Student: What is the target, and where is its site?

Tutor: It is a DUF1652 domain-containing protein from Pseudomonas, or possibly one domain of it. The site pairs an exposed strand with a helical face bearing acidic and hydrophobic side chains.

Student: The target sequence is MRRSFPAACVLLQEHFAPLGVDASMDSPHSMLVRILQPGTGATLLSIAGIACSTSLHRDDIARIIDEIESDMRLLQPQLLSRHC
The starting binder, a nanobody, is QVQLAESGGGLVQAGGSLRLSCAASGRISSFPSMGWFRQAPGKERDFVAGIDIGTGSTYYADSVKGRFTITRDNYKNTLYLQMDSLKPEDTAVYYCKGSIRRRGTSRTVEVWGQGTLVTVSS

Computed backbone of the complex, before any changes:
């Protein structure tokens, strides 16, 4: 099943809760994601140039999550909380 | 965890000078790309100056060329912004940013400091 970009953003928000996720497309083929501190909304990590489109398959959403978590592991490993 | 901490902001009269510092600490304290941005009240955060540590290349917004100088002390992992000939239009909160381009990808991961206020009075 393919999802619109806004619907995919809801799935990202659900996955990373309680962290905030602010996602927007900055080109037809890429997105900017900001990971936000709960409560304050302070940006904890910003990731530009994540490949995406306006219509995303499950595999695309899973890849985006893996890329965000890889970048968290590099710079802010304390943000890798249990998500399940 | 990674932290960027800005300091050196304050109140200065037009024509004066300030030097901002940004200390990087934590798991990664040496970024290949760093820069300064600023945000005036009610405005978007704007680029000021950047440096690519690997090449030593520096970049400046047109509004600050010839007045501001970005430098990096690689030994101390500290980024500096020397601000000369300050104008009231330079009044803003100044933010430090560190960036890493993830090798083999199009992604750039960014970390920001909390900001330091610079006020330039006329």
């Amino acid at each position: 099943m393919r999802r619109s970009f806004p619907a995919a953003c809801v799935l990202l928000q659900e996955h990373f809760a309680p962290l905030g996720v602010d996602a927007s497309m900055d080109s037809p083929h890429s997105m900017l994601v900001r990971i936000l501190q709960p409560g304050t909304g302070a940006t904890l990590l910003s990731i530009a140039g994540i490949a995406c489109s306006t219509s995303l398959h499950r595999d695309d959403i899973a890849r985006i999550i893996d890329e965000i978590e890889s970048d968290m592991r590099l710079l802010q490993p304390q943000l890798l909380s249990r998500h399940c | 965890q990674v932290q960027l901490a800005e300091s050196g902001g304050g109140l200065v009269q037009a024509g004066g000078s300030l030097r901002l510092s940004c200390a990087a600490s934590g798991r990664i304290s040496s970024f290949p790309s760093m820069g300064w941005f600023r945000q005036a009240p009610g405005k978007e955060r704007d680029f000021v100056a950047g440096i690519d540590i690997g090449t030593g290349s520096t970049y400046y917004a047109d509004s600050v060329k010839g007045r501001f100088t970005i430098t990096r002390d690689n030994y101390k992992n500290t980024l500096y912004l020397q601000m000369d000939s300050l104008k009231p239009e330079d009044t803003a909160v100044y933010y430090c940013k560190g960036s890493i381009r993830r090798r083999g990808t199009s992604r750039t991961v960014e970390v920001w400091g909390q900001g330091t206020l610079v006020t330039v009075s006329s």
How do they meet?

Tutor: Every structure and binding effect here is a prediction from computation, not a measurement. Numbering is sequential along each chain, with no antibody scheme. The binder's CDR3 pairs backbone to backbone with target S46 and A48, and its arginines reach target E67 and D71. Binder I28, in CDR1, rests on target L74 and L75. Each variant is compared with the parent, the best design so far.

Student: Take I100L, S106N and T108I in CDR3. Binder I100 grazes target L75, S106 hydrogen-bonds to the backbone of target G49, and T108 pairs with target A48.

Tutor: The combination is predicted to be advantageous and becomes the parent. L100 brushes both target leucines, N106 only skims A48 and G49, and I108 keeps the backbone pairing. Binder R102 gains a bond to target S70's backbone, while E110 loses its side-chain bond to target S46. Isoleucine may favor the strand shape, but no substitution can be credited separately.

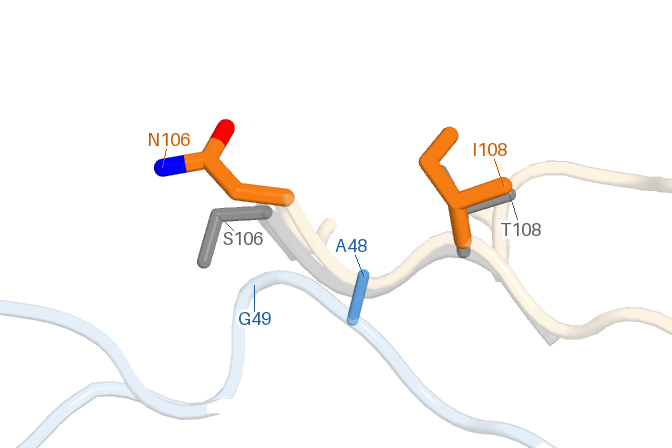
T108I and S106N beside target A48 and G49, with old side chains gray, new ones orange and target residues blue. Here and below, any dashes link polar atoms that lie close in one sampled model; the text counts only contacts that most of the models share.

Student: What about L100F, R107N and E110D? Binder L100 brushes the leucines, R107 lies against target I47 and I50 and forms salt bridges with E67 and D71, and E110 pairs with target S46.

Tutor: This variant is far inferior by the score. F100 packs against the leucines and D110 keeps the pairing. N107 still touches I47 and hydrogen-bonds to E67, but both salt bridges vanish, which probably outweighs the added packing.

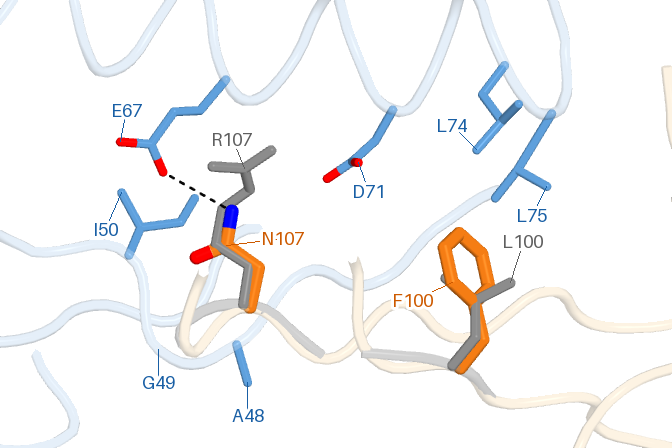
R107N and L100F with target I50, E67, D71, L74 and L75.

Student: And R107M, V109W and V111I? Binder R107 bridges the two acids, V109 nestles among target L45, I47, D71 and L75, and V111 touches L75.

Tutor: They are predicted to be severely damaging, with no reliable placement of the binder. Methionine has no charge and tryptophan may overfill valine's space, so either could be responsible.

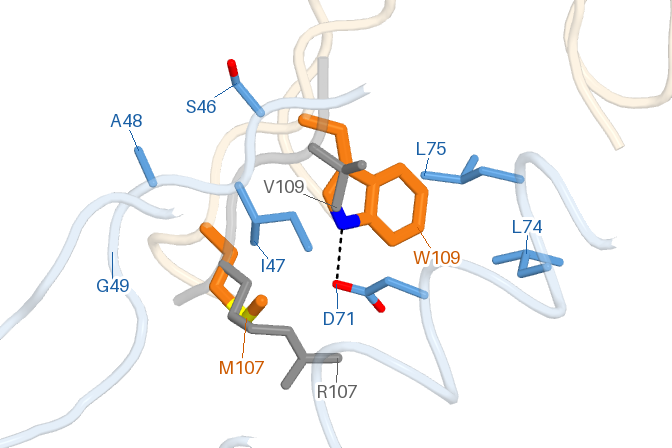
V109W and R107M near target I47, D71 and L75.

Student: What does L100H do alone, replacing the binder's light touch on target L74 and L75?

Tutor: By the score it is much inferior, and the pose becomes uncertain. A polar ring may suit that hydrophobic spot poorly in this parent.

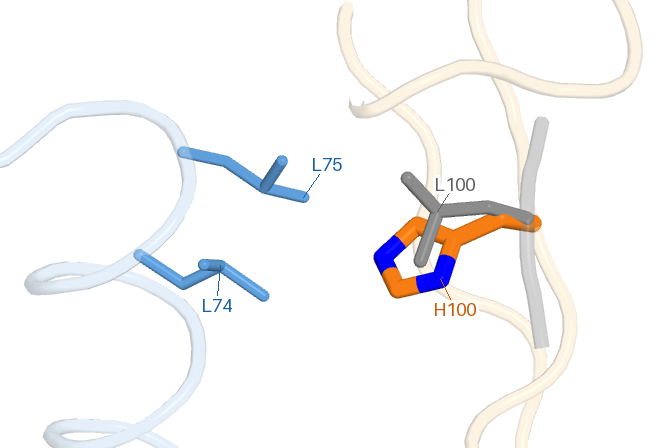
L100H beside target L74 and L75.

Student: Consider R102H, E110N and V111D. Binder R102 hydrogen-bonds to target S70, packs against D71 and L74, and forms a salt bridge with D71. E110 pairs with target S46, and V111 touches L75.

Tutor: Heavy damage is predicted, and no dependable pose emerges. Histidine lacks arginine's reach and steady charge, while aspartate would put a charge against a leucine. Both are plausible causes.

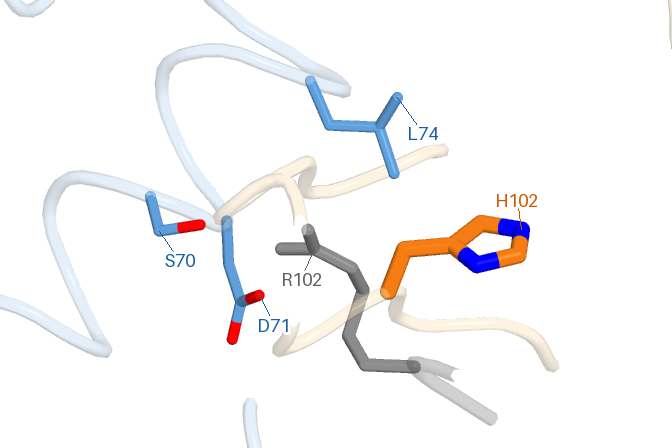
R102H, overlaid on the parent's pose, with target S70, D71 and L74.

Student: How about L100K, R102Y and V111F? Binder L100 and V111 meet target L75, L100 also brushes L74, and R102 holds S70, D71 and L74.

Tutor: The result is far inferior by the score, without a trustworthy pose. Tyrosine cannot make the salt bridge, and lysine's charge or phenylalanine's bulk may disturb the leucine patch.

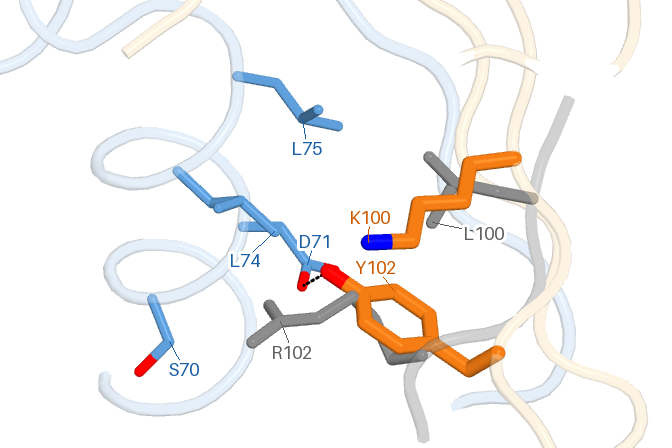
R102Y and L100K near target S70, D71, L74 and L75.

Student: Then S30L, F31L and L100H. Binder S30 and F31, in CDR1, have no lasting contact, and L100 brushes target L74 and L75.

Tutor: This set is predicted to be advantageous and is carried forward. L30 and H100 both pack against those leucines, while L31 makes no steady contact. Binder I28 leaves target L74 and the binder's N-terminus shifts. E110 regains its side-chain bond to target S46, and binder W112 meets target T43. Since L100H alone is damaging, the CDR1 substitutions apparently create a setting that accommodates histidine, perhaps through L30's added hydrophobic cover.

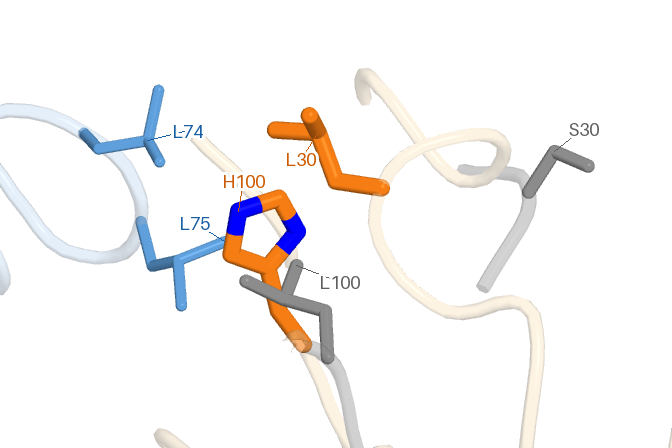
L100H and S30L with target L74 and L75.

Student: What of L30F, V109Q and E110L? Binder L30 covers target L74 and L75, V109 sits between strand and helix, and E110 bonds to target S46 through backbone and side chain.

Tutor: They are predicted to be strongly damaging, and the placement is unreliable. Glutamine's amide may fit badly among mostly hydrophobic neighbors, though the other substitutions could contribute.

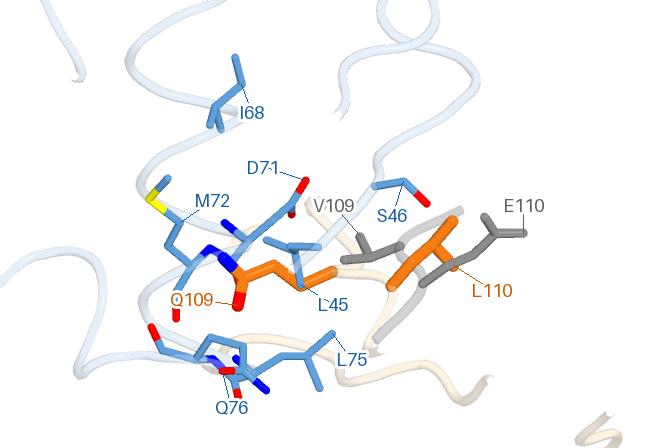
V109Q and E110L, overlaid on the parent's pose, near target L45, S46, D71 and L75.

Student: And E110D alone, shortening the binder residue that bonds both ways to target S46?

Tutor: It is superior by the score, so it becomes the parent. D110 keeps the backbone pairing and the charge but drops the side-chain bond. The contacts do not explain the gain, though they suggest that bond is dispensable.

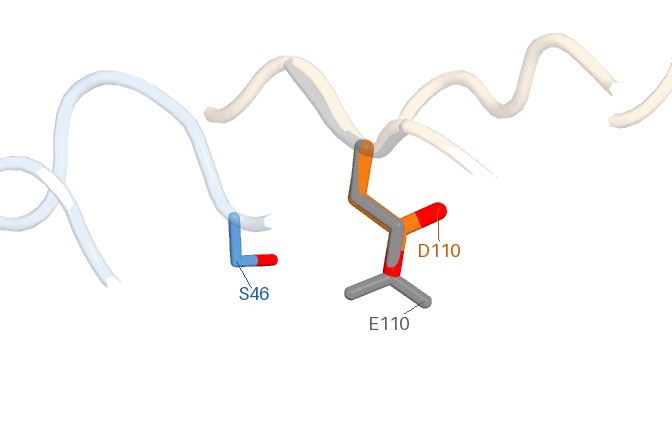
E110D beside target S46.

Student: Take R27Y, L30D and L31I in CDR1. Binder R27 grazes target L74, L30 covers L74 and L75, and L31 now grazes L75.

Tutor: The prediction is highly damaging. None of the new residues keeps a steady contact. The likeliest cause is aspartate, which replaces hydrophobic cover with a charge that prefers water.

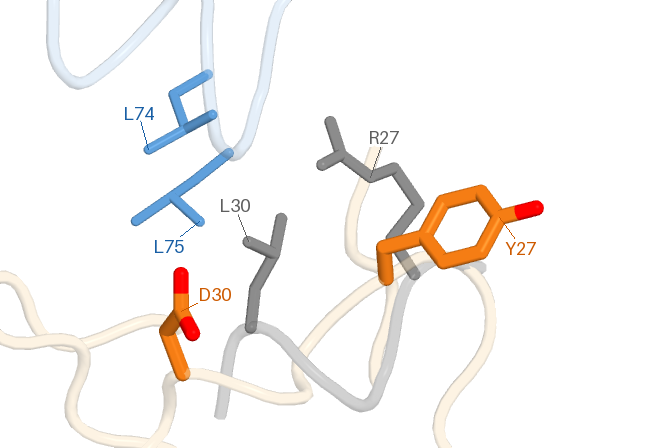
L30D and R27Y with target L74 and L75.

Student: What about L31Y, R102N and D110H? Binder L31 grazes target L75, R102 holds S70, D71 and L74, and D110 pairs with S46.

Tutor: This variant is much inferior by the score and has no convincing pose. Asparagine is short and neutral, so losing the D71 salt bridge may be part of the cost.

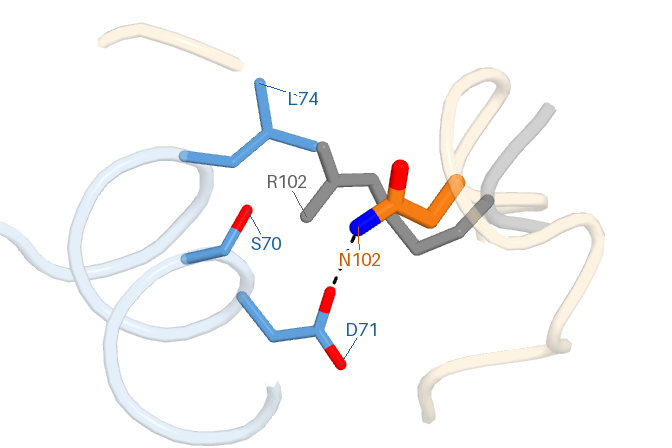
R102N near target S70, D71 and L74.

Student: And T55S in CDR2, where the binder has no steady target contact?

Tutor: It is predicted to be tolerated, scoring about level, and the parent stays. S55 also makes no steady contact, so the missing methyl group probably matters little.

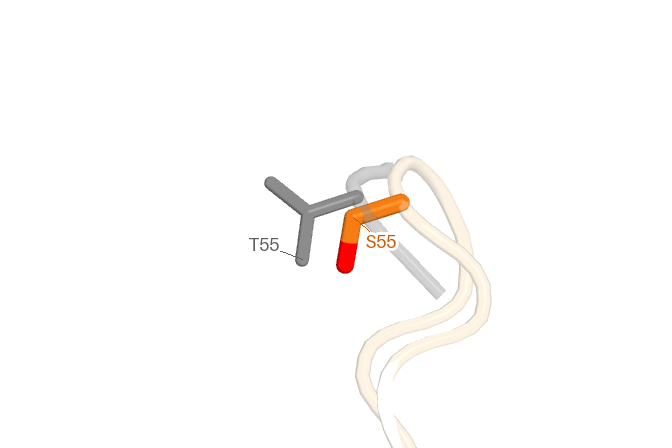
T55S, with no target residue near enough to be drawn.

Student: How does V109I fare, where the binder's valine touches target L45, I47, D71 and L75?

Tutor: The score is essentially unchanged, so it is predicted to be tolerated but is not kept. I109 touches the same residues, while binder R102 loses its packing against D71. There seems to be room for an extra carbon, with no net reward.

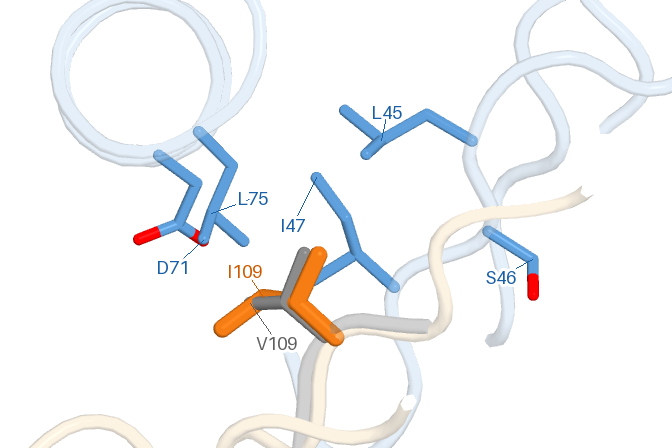
V109I among target L45, I47, D71 and L75.

Student: Consider L31F, V109Y and D110W. Binder L31 grazes target L75, V109 fills the space between strand and helix, and D110 pairs with target S46.

Tutor: Together they are predicted to be very damaging, leaving the pose unresolved. All add aromatic bulk, and tyrosine in particular may crowd valine's niche.

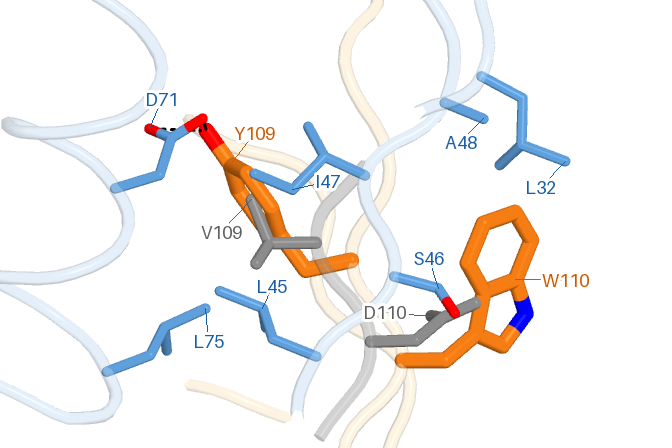
V109Y and D110W near target L45, S46, I47, D71 and L75.

Student: What about R102S, R107M and V109Y? Both binder arginines bridge to target D71, R107 also to E67, and V109 packs beside D71.

Tutor: By the score this is far inferior, with no credible pose. Neither acid keeps its arginine partner, and tyrosine may add crowding, but the effects cannot be separated.

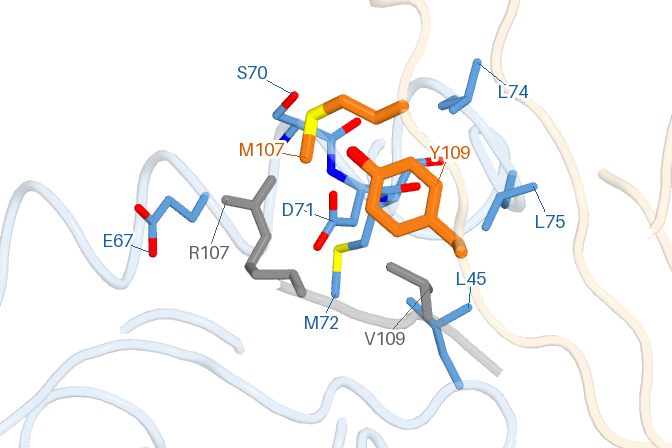
R107M and V109Y, overlaid on the parent's pose, near target L45, E67, D71 and L75.

Student: And R102Q, N106S and D110H? Binder R102 holds target S70, D71 and L74, N106 skims A48 and G49, and D110 pairs with S46.

Tutor: The set is predicted to be badly damaging. S106 skims the same residues, and H110 keeps the pairing while packing against S46. Q102, however, only grazes D71 and L74, so the lost salt bridge and S70 bond are the likely cause.

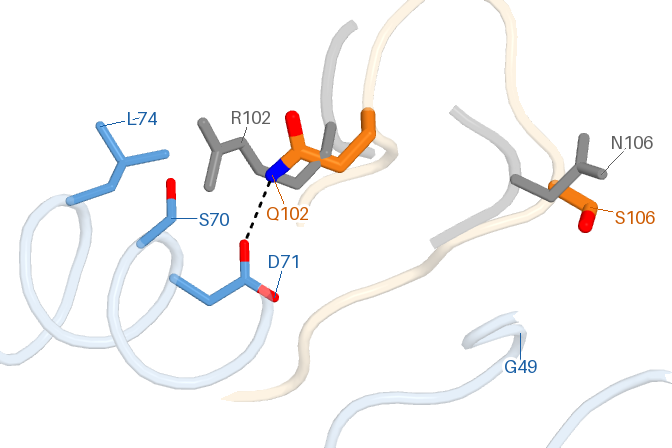
R102Q and N106S with target G49, S70, D71 and L74.

Student: What of H100I, R103G and D110E? Binder H100 packs against target L74 and L75, R103 has no steady contact, and D110 pairs with target S46.

Tutor: This variant is greatly inferior by the score. I100 only brushes L75, G103 makes no steady contact, and E110 keeps the pairing. Binder L30 loses target L75, and W112 loses target T43 and S46. Thinner cover of the leucines, a looser loop from glycine and the reversal of E110D may all contribute.

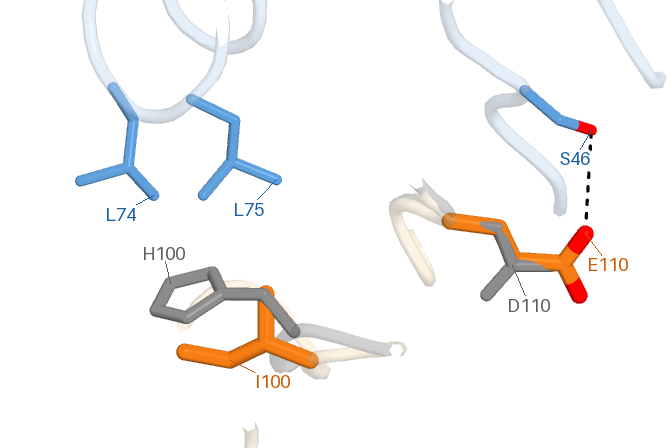
D110E and H100I with target S46, L74 and L75.

Student: Which design is best overall?

Tutor: The one carrying S30L, F31L, I100H, S106N, T108I and E110D. It is far superior to the start by the score, and its predicted interface is confident. Its sequence is QVQLAESGGGLVQAGGSLRLSCAASGRISLLPSMGWFRQAPGKERDFVAGIDIGTGSTYYADSVKGRFTITRDNYKNTLYLQMDSLKPEDTAVYYCKGSHRRRGTNRIVDVWGQGTLVTVSS

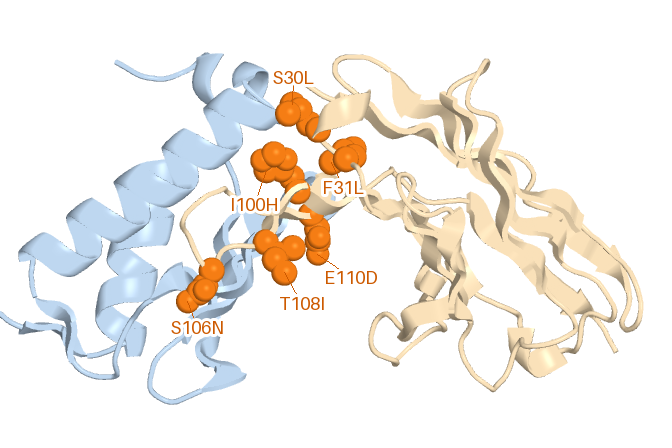
The final complex, with the target pale blue, the binder pale orange and side chains that differ from the start as orange spheres.

Student: So what does this target want from a binder?

Tutor: The predictions favor backbone pairing of binder 108 and 110 with target A48 and S46, with aspartate preferred to glutamate at 110. They favor arginines at binder 102 and 107 facing target D71 and E67, and valine or isoleucine at binder 109, between strand and helix. Target L74 and L75 are best covered by binder L30 and H100, with V111 alongside on L75, but histidine fares well only with the altered CDR1. Binder Q1, V2 and W112 add contacts at the edges.

They disfavor removing either arginine, putting aromatic or polar side chains at 109, and placing charges against the leucine patch. Those warnings come from combined substitutions, so each one remains an inference.